Side-chain swaps in a minibinder for a bacterial phage integrase

An arginine with a histidine beside it stands out at this site on a bacterial protein of the phage integrase family, where it lies among nonpolar helix faces and lysine-bearing loops. The binder is a three-helix miniprotein of 73 residues. All structures and outcomes here come from computation, and none has been tested in the laboratory.

Target: MIVTYNAAARATLPRAQRKKINYFQPEEIFRILQALESEPLKWQTITHLLIVTGARRGEIMGLKWENVHLDERYLYIEVNLRYSKARGIYEETPKTGETRYIPIPAETVTLLREYRAEQEKLRELNGDRWQNDEGFLFTRDDGQVMHPDSITAWLNKFSKRHDLPHINPHAFRHTVASVLIANHTDVVTVARQLGHSSPATTEMYYAHLIEQSRVQAGECIADVMLRQYKPTDNNQQGK

Starting binder: SEEEEEARERLQLMLFVAMEESDDNPTDTAILDDWEERFEEFIRERGGPNAESYTAQAQILLDVLREEVRRNQ

In silico complex, binder last:
């Protein structure tokens, strides 16, 4: 008898611990941005880009100056910087559908121009020791490419220095998704912004989601126009 | 209501993250079974008057992702 109620069942088995989706509230993003103002410009710039783009860590760490279009105000994401013991640091071309243009705001353009000027000074100080033939946006002090995991280690120390919550770079990506969702951006557009690799799957889900959203919109209209007001119960008009 | 809007936002984020994890693990069916349980638990706790809608959204996504995983086998 499935309708039999047992109060002990509500006091039930302990829940298995389930992994929570990490993302930041607006207040936490504000605190992070404020704390960044006192940090070295390179790390401030890396973190700023993670926050405003939601791009993967390796996508930001693999950016090159040729991908930064300051006058047109966009970034072009086309590689994901990776590390393995067997290969060391290497570039992985994103799967089909993961390359993308990301518009950037004026504040980001300003920051990138300041960072470019600082990197040029560092290049001049190093002279012949500067080793950035690939044109990476973010480099070690000698111009060589950074390990893509270095931002994760830096953020861990940064968060402790400033008494901030633990910062996993992937949480910025989920935060961008959450912000877009809160502003009623459809999940397919969110997926495209964030570089999902399966466009057919995303489009098929989008088609089903639009159909359901249109049904929900129709029900909202019906609730207001047909169901909420009852002509025989018209007490607000002064019975 | 604010509670209903928060639940909608959380479901949408769950849908996005499920999509992302499946994309990163294109042959793994166990991830999708785990997500199905996570959706069921969330909808039981927070679905309220929207439980049927949330269930439909989650099931549509899982059906699409399972089909994609099958194609990648």
């Amino acid at each position: 008898m499935i309708v039999t109620y047992n109060a002990a069942a509500r006091a039930t088995l302990p829940r298995a611990q389930r992994k929570k989706i990490n993302y930041f509230q607006p207040e936490e993003i504000f605190r992070i941005l404020q704390a960044l103002e006192s940090e070295p410009l390179k790390w401030q710039t890396i973190t700023h880009l993670l926050i405003v783009t939601g791009a993967r860590r390796g996508e930001i760490m693999g950016l090159k100056w040729e991908n930064v279009h300051l006058d047109e105000r966009y970034l072009y994401i086309e590689v994901n910087l990776r590390y393995s013991k067997a290969r060391g640091i290497y570039e992985e071309t994103p799967k089909t559908g993961e390359t993308r243009y990301i518009p950037i705001p004026a504040e980001t353009v300003t920051l990138l121009r300041e960072y470019r000027a600082e990197q040029e000074k560092l290049r001049e100080l190093n002279g012949d020791r500067w080793q950035n033939d690939e044109g990476f946006l973010f480099t070690r002090d000698d111009g060589q490419v950074m390990h893509p995991d270095s931002i994760t280690a830096w953020l861990n120390k940064f968060s402790k220095r400033h008494d901030l919550p633990h910062i996993n770079p992937h949480a910025f990506r989920h935060t961008v998704a959450s912000v877009l969702i809160a502003n009623h951006t459809d999940v397919v557009t969110v997926a495209r912004q964030l570089g999902h690799s399966s466009p057919a799957t995303t489009e098929m889900y989008y088609a089903h989601l639009i159909e359901q959203s249109r049904v929900q919109a129709g029900e909202c209209i019906a609730d207001v126009m047909l169901r909420q007001y009852k002509p025989t119960d018209n007490n607000q008009q002064g019975k | 209501s604010e509670e209903e809007e928060e639940a909608r936002e959380r479901l949408q984020l769950m849908l996005f993250v499920a999509m992302e994890e499946s994309d990163d693990n294109p042959t793994d069916t166990a991830i999708l079974d785990d997500w199905e349980e996570r959706f069921e638990e969330f909808i039981r706790e927070r679905g309220g008057p929207n439980a049927e809608s949330y269930t439909a959204q989650a099931q549509i996504l899982l059906d699409v992702l399972r089909e994609e995983v099958r194609r990648n086998q």

Swaps always refer to the binder. Each variant is built on the current lead and compared with it, beginning with the starting design.

1. Does L13A reduce the binder's affinity for the target? Yes, predicted affinity falls sharply. Leu13, on the binder's first helix, rests against the target's Ile21, Tyr23 and Ile181. With alanine there, no reliable bound arrangement emerges, which suggests that a methyl group is too small to fill this nonpolar patch. Leucine stays.

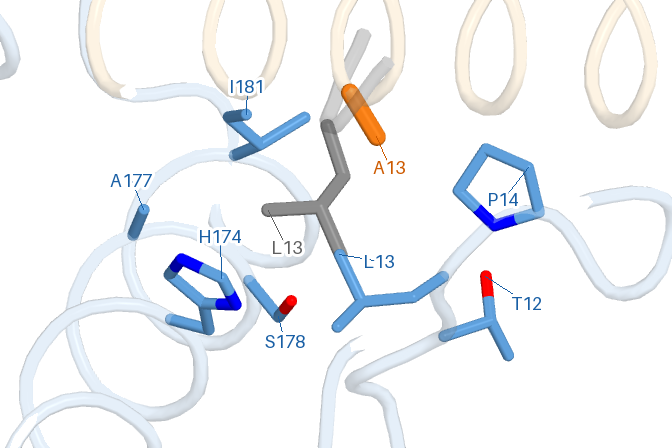
L13A, with the old side chain gray, the new one orange and target residues blue, including His174, Ala177, Ser178 and Ile181. Throughout, dashed lines are the polar contacts of just the one model drawn; a bond that most other predictions lack is treated as absent in the text.

2. Is the E20G variant a gain, a loss or neutral for binding? A large predicted loss. Glu20, further along the first helix, forms a salt bridge with the target's Arg173, hydrogen-bonds to His174 and lies against His196. The glycine variant cannot be placed on the target with confidence. Losing the carboxylate is a likely cause, and glycine may also loosen the helix.

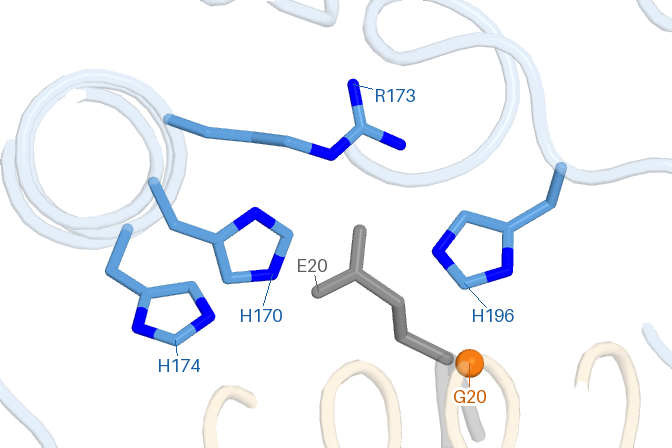
E20G laid onto the earlier pose, with the target's His170, Arg173, His174 and His196.

3. How would binding shift if the binder took on M19V and E20R? It would likely weaken greatly. Met19, on the first helix, touches the target's Val187 and Tyr205, while Glu20 pairs with its Arg173. The variant again lacks a dependable pose. Arginine would bring positive charge up to positive charge, and valine has less reach than methionine, but their effects cannot be separated.

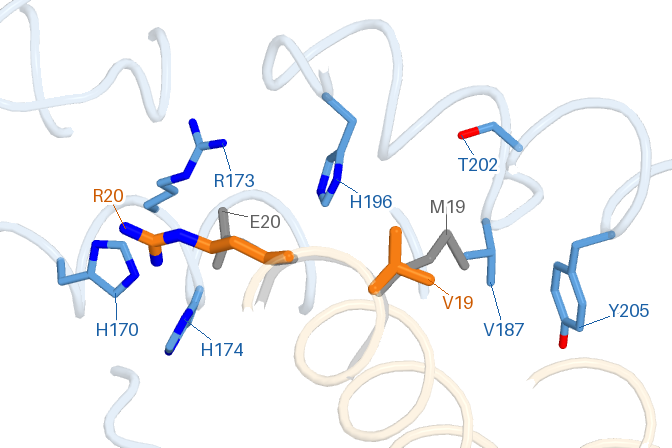
M19V and E20R laid onto the earlier pose, with the target's Arg173, His174, Val187, His196 and Tyr205.

4. Does E20D help or harm binding? It is predicted to help. Aspartate keeps the salt bridge to the target's Arg173 and adds one to Arg56, though the hydrogen bond to His174 goes. Nearby, the binder's Met14 meets the target's Ile21, and the backbone of binder Met19 hydrogen-bonds to target His196. The shorter acid seems to sit better among these basic residues. This variant becomes the current lead.

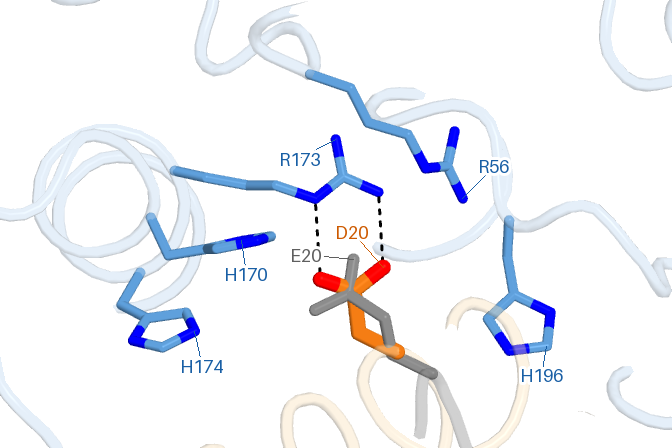
E20D with the target's Arg56, Arg173, His174 and His196.

5. How do R10E and A56I alter the way the binder recognises the target? Modelled recognition improves. On the third helix, Ala56 only grazes the target's Gln212, whereas the larger isoleucine packs against it. On the first, Arg10 brushes the target's Tyr23, and glutamate finds no lasting partner. Added packing or a more negative charge near a basic surface could explain the gain, although the binder's Asp34 and Glu37 lose their salt bridges to target Arg18. Both swaps are carried forward.

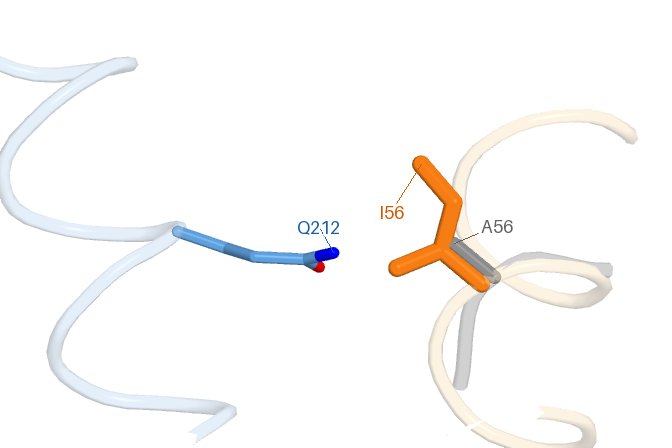
A56I beside the target's Gln212.

6. What is the effect of F16H with E68T? Strongly unfavourable: predicted binding suffers. Phe16, in the middle of the first helix, nestles among the target's Ala177, Val190, Ala191 and Leu194. Histidine keeps much of that company but trades Ala177 for Met204, and the binder shifts. On the third helix, threonine loses the hydrogen bond Glu68 makes to the target's Thr201. A polar ring in a greasy pocket is a plausible cost, though either swap may contribute.

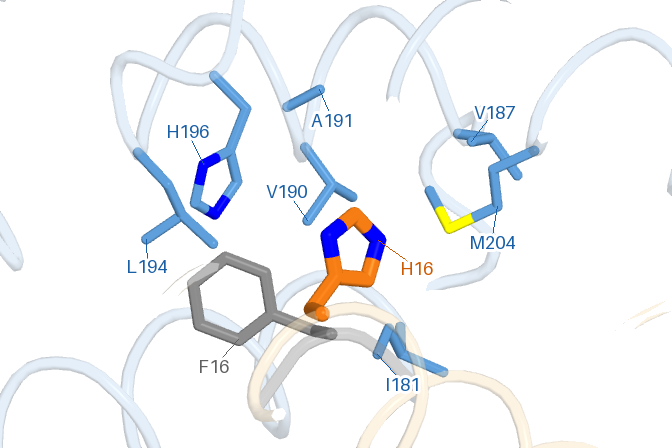
F16H with the target's Val190, Ala191, Leu194 and Met204.

7. Does L61V reduce affinity? Yes, computed affinity decreases. Leu61, on the third helix, leans on the target's Tyr205. Valine still reaches that ring, but the binder moves and its Ile56 and Ile60 lose touch with the target's Gln212. Leucine's extra length may hold this helix at a better spacing, and the current lead keeps it.

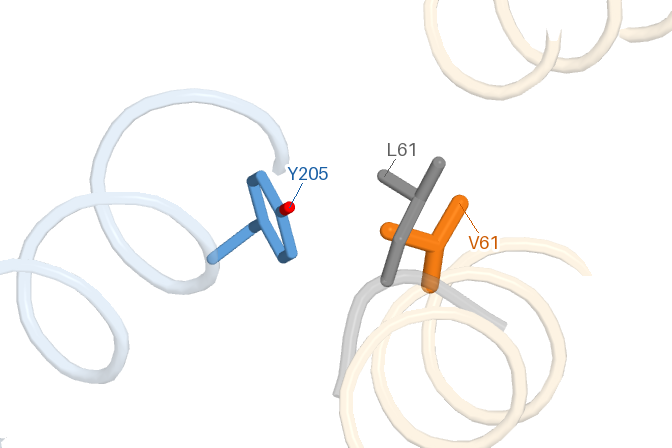
L61V beside the target's Tyr205.

8. Is the variant with E9I and R46E a gain, a loss or neutral? A predicted gain. Near the start of the first helix, Ile9 covers the target's Ile181 and Ala182 as glutamate did, but is a better chemical match for them. The binder's neighbouring Arg8 gains hydrogen bonds to the target's His184 and the backbone of Ile181. On the second helix, Arg46 has no stable partner, and glutamate only skims target Arg18. Neither swap is tested alone, and both join the current lead.

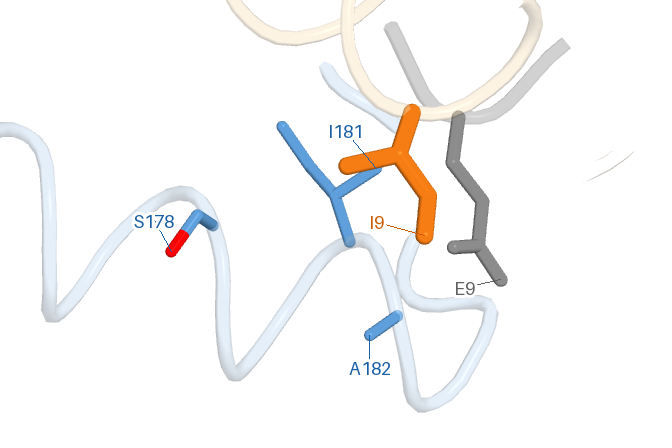
E9I with the target's Ser178, Ile181 and Ala182.

9. How would binding shift with E10L and L13E? It would probably weaken a great deal. In the current lead, binder Glu10 now forms a salt bridge with target Arg18, which leucine cannot make. Glu13 hydrogen-bonds to the target's Ser178 but gives up Leu13's contacts with Tyr23 and Ala177. The pose moves, and binder Arg8 loses its hydrogen bonds. Placing a charge in the nonpolar patch is probably costly, though the lost salt bridge may matter too.

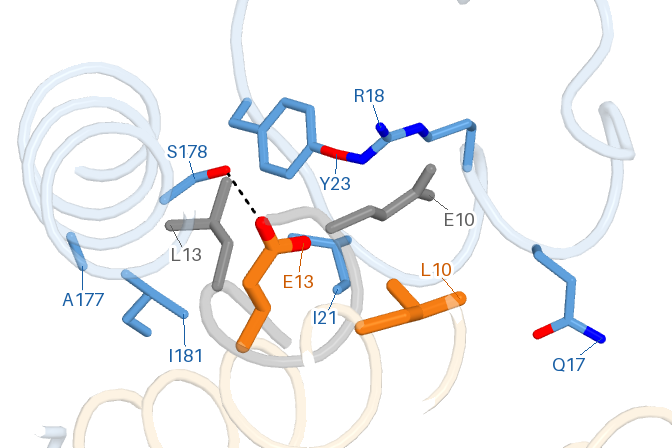
E10L and L13E with the target's Arg18, Ile21, Tyr23, Ser178 and Ile181.

10. Do L15F and E46T help or harm? They harm predicted binding. Leu15, on the first helix, sits against the target's Val187, while phenylalanine merely brushes Thr202. Threonine drops Glu46's faint contact with target Arg18. The binder shifts, its Phe16 leaving the target's Ala177 and its Met19 losing the backbone bond to His196. The bulkier ring may unsettle its neighbours, but the pair leaves that unproven.

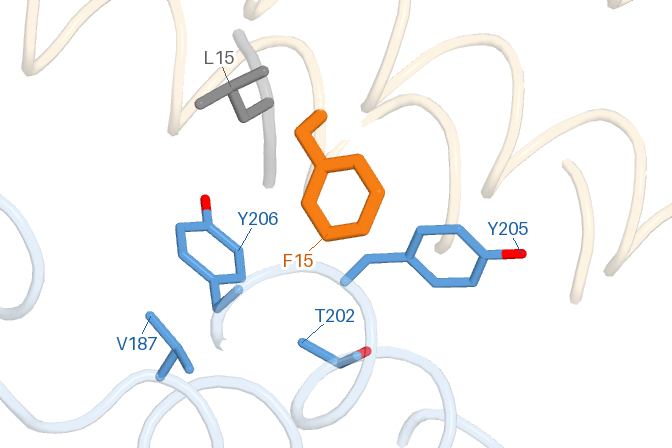
L15F with the target's Val187, Thr202 and Tyr205.

11. How does R8K alter recognition? Recognition is predicted to worsen. Binder Arg8 hydrogen-bonds to the target's His184 and Ile181 backbone, whereas lysine makes no persistent contact. Both are positive, so the difference probably lies in arginine's longer reach and its broad, flat array of hydrogen-bond donors.

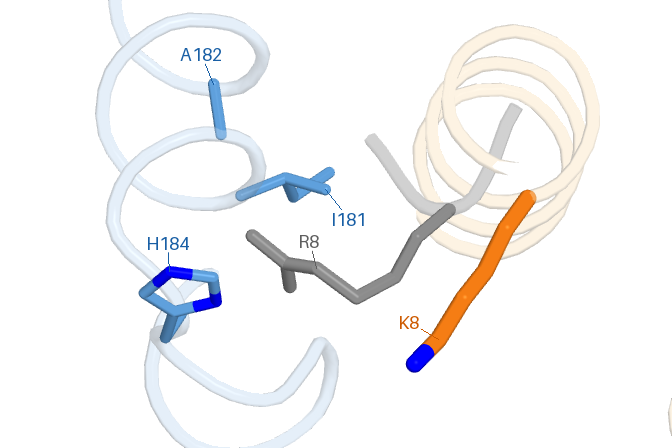
R8K with the target's Ile181, Ala182 and His184.

12. What is the effect of E45K with I56L? Neutral: modelled binding is about the same. Leu56 packs against the target's Gln212 as isoleucine does. On the second helix, lysine forfeits Glu45's salt bridge to target Arg18. The binder's Glu10 also lets go of that arginine, but its Glu41 takes it up, so the acids here may be able to stand in for one another. The current lead is unchanged.

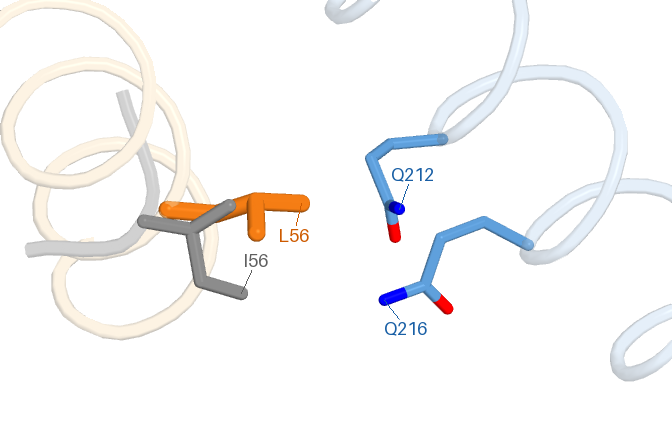
I56L with the target's Gln212 and Gln216.

13. Do L13W and R38H reduce affinity? Yes, predicted affinity drops steeply. Trp13 spreads to the target's Pro14 and hydrogen-bonds to the His174 backbone, but loses leucine's contact with Ile181. On the second helix, histidine removes Arg38's contact with the like-charged target Lys19. The pose changes, pulling binder Met14 off target Ile21 and binder Phe16 off target Ala177. Tryptophan may be too large for the space, although R38H is not tested separately.

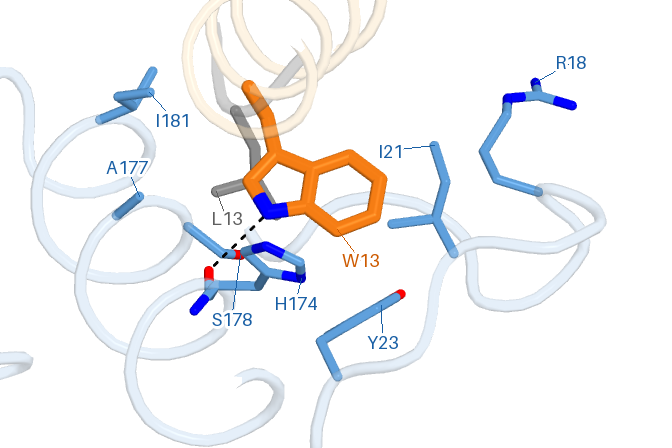
L13W with the target's Ile21, Tyr23, His174, Ala177 and Ile181.

14. Is I56L alone a gain, a loss or neutral? Neutral, by prediction. Either side chain lies against the target's Gln212, and no other contact changes. This spot seems indifferent to where the side chain branches, and isoleucine stays.

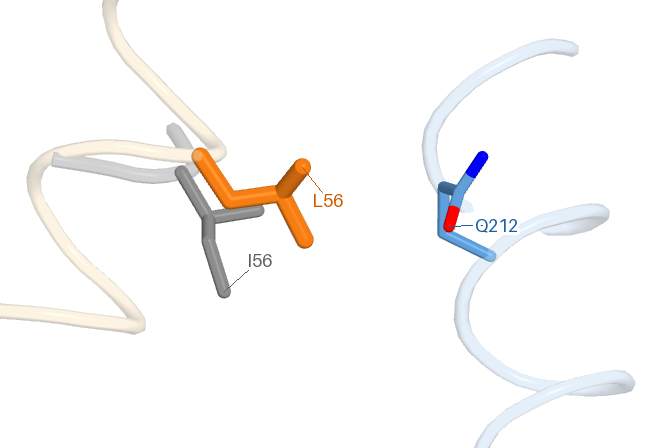
I56L beside the target's Gln212.

15. How would binding shift with R8K and F42W? It would likely weaken. Lys8 again loses the hydrogen bonds to the target's Ile181 and His184. At position 42 on the second helix, either ring only skirts target Arg18, and the binder's Glu10, Glu41 and Glu45 lose their hold on it. R8K is unfavourable by itself, so tryptophan evidently fails to make up for it.

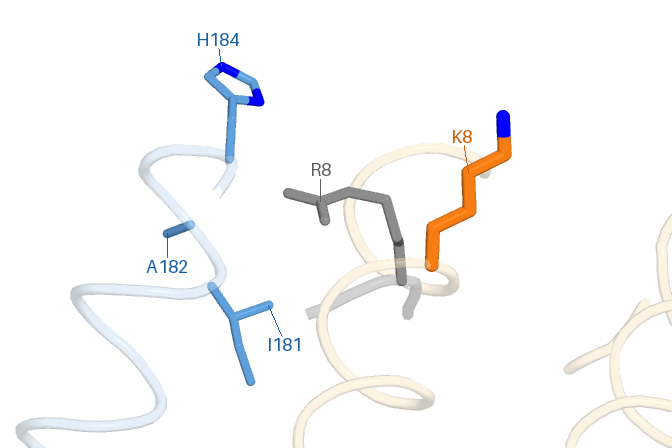
R8K with the target's Ile181, Ala182 and His184.

16. Do Q12R and E45W help or harm? They are predicted to harm binding badly. On the first helix, Arg12 keeps Gln12's contact with the target's Ile181 and adds a hydrogen bond to His208. Trp45 exchanges the salt bridge with target Arg18 for packing on Arg15. The binder also loses hydrogen bonds from its Arg8 to the target's Ile181 and from its Met19 backbone to His196. Since E45K is tolerated in variant 12, the lost salt bridge seems insufficient, and the contacts do not settle the cause.

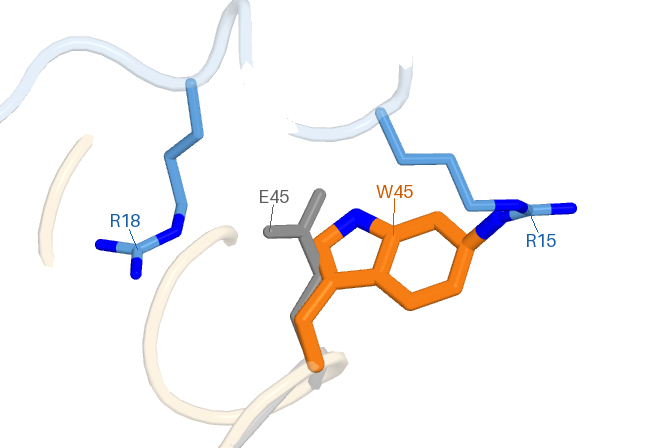
E45W with the target's Arg15 and Arg18, the old binder laid onto the new pose.

17. How do L13N and E41L alter recognition? Modelled recognition worsens greatly. Asn13 touches only the target's Ser178, abandoning Ile21, Tyr23, Ala177 and Ile181. On the second helix, Leu41 rests on target Arg18 as glutamate did and adds Ala16. Binder Asp20 also loses its salt bridge to target Arg56. A small polar residue probably leaves the nonpolar patch poorly covered, though E41L may share the blame.

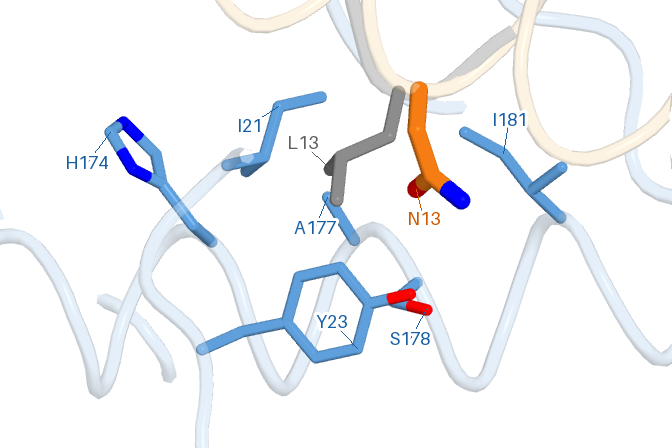
L13N with the target's Ile21, Tyr23, Ala177, Ser178 and Ile181.

The best design overall is variant 8, which carries E9I, R10E, E20D, R46E and A56I. It is predicted to bind far better than the starting design, with a confidently modelled interface.

Final binder: SEEEEEARIELQLMLFVAMDESDDNPTDTAILDDWEERFEEFIREEGGPNAESYTIQAQILLDVLREEVRRNQ

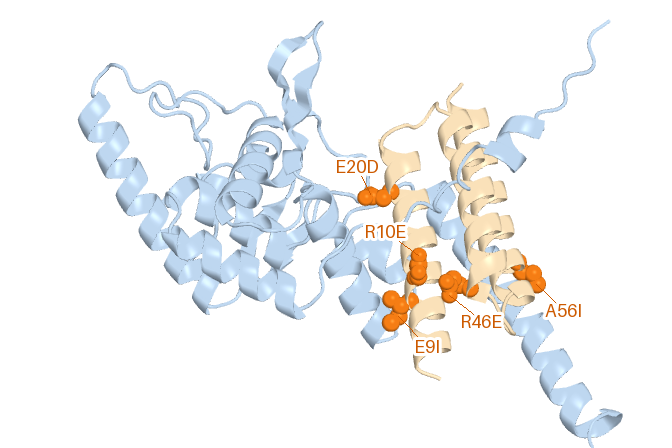
The final complex, with the target pale blue, the binder pale orange and the side chains that differ from the start as orange spheres.

The predictions favor an interface carried mainly by the binder's first helix. Position 13 suits leucine, a medium-sized nonpolar side chain that spans the target's Ile21, Tyr23 and Ile181. Position 20 suits an acid, preferably aspartate, facing target Arg56 and Arg173, and position 8 suits arginine, bonding to target His184 and the Ile181 backbone. Paired swaps give weaker support for isoleucine at 9, leucine at 15 and phenylalanine at 16, all against nonpolar target surfaces.

On the third helix, the predictions prefer leucine at 61 against the target's Tyr205 and accept isoleucine or leucine at 56 beside Gln212. Binder acids near target Arg18 appear in the best design, but seem partly interchangeable. The changes to avoid are lysine at 8, valine at 61, loss of the acid at 20, and small, polar, charged or oversized replacements at 13.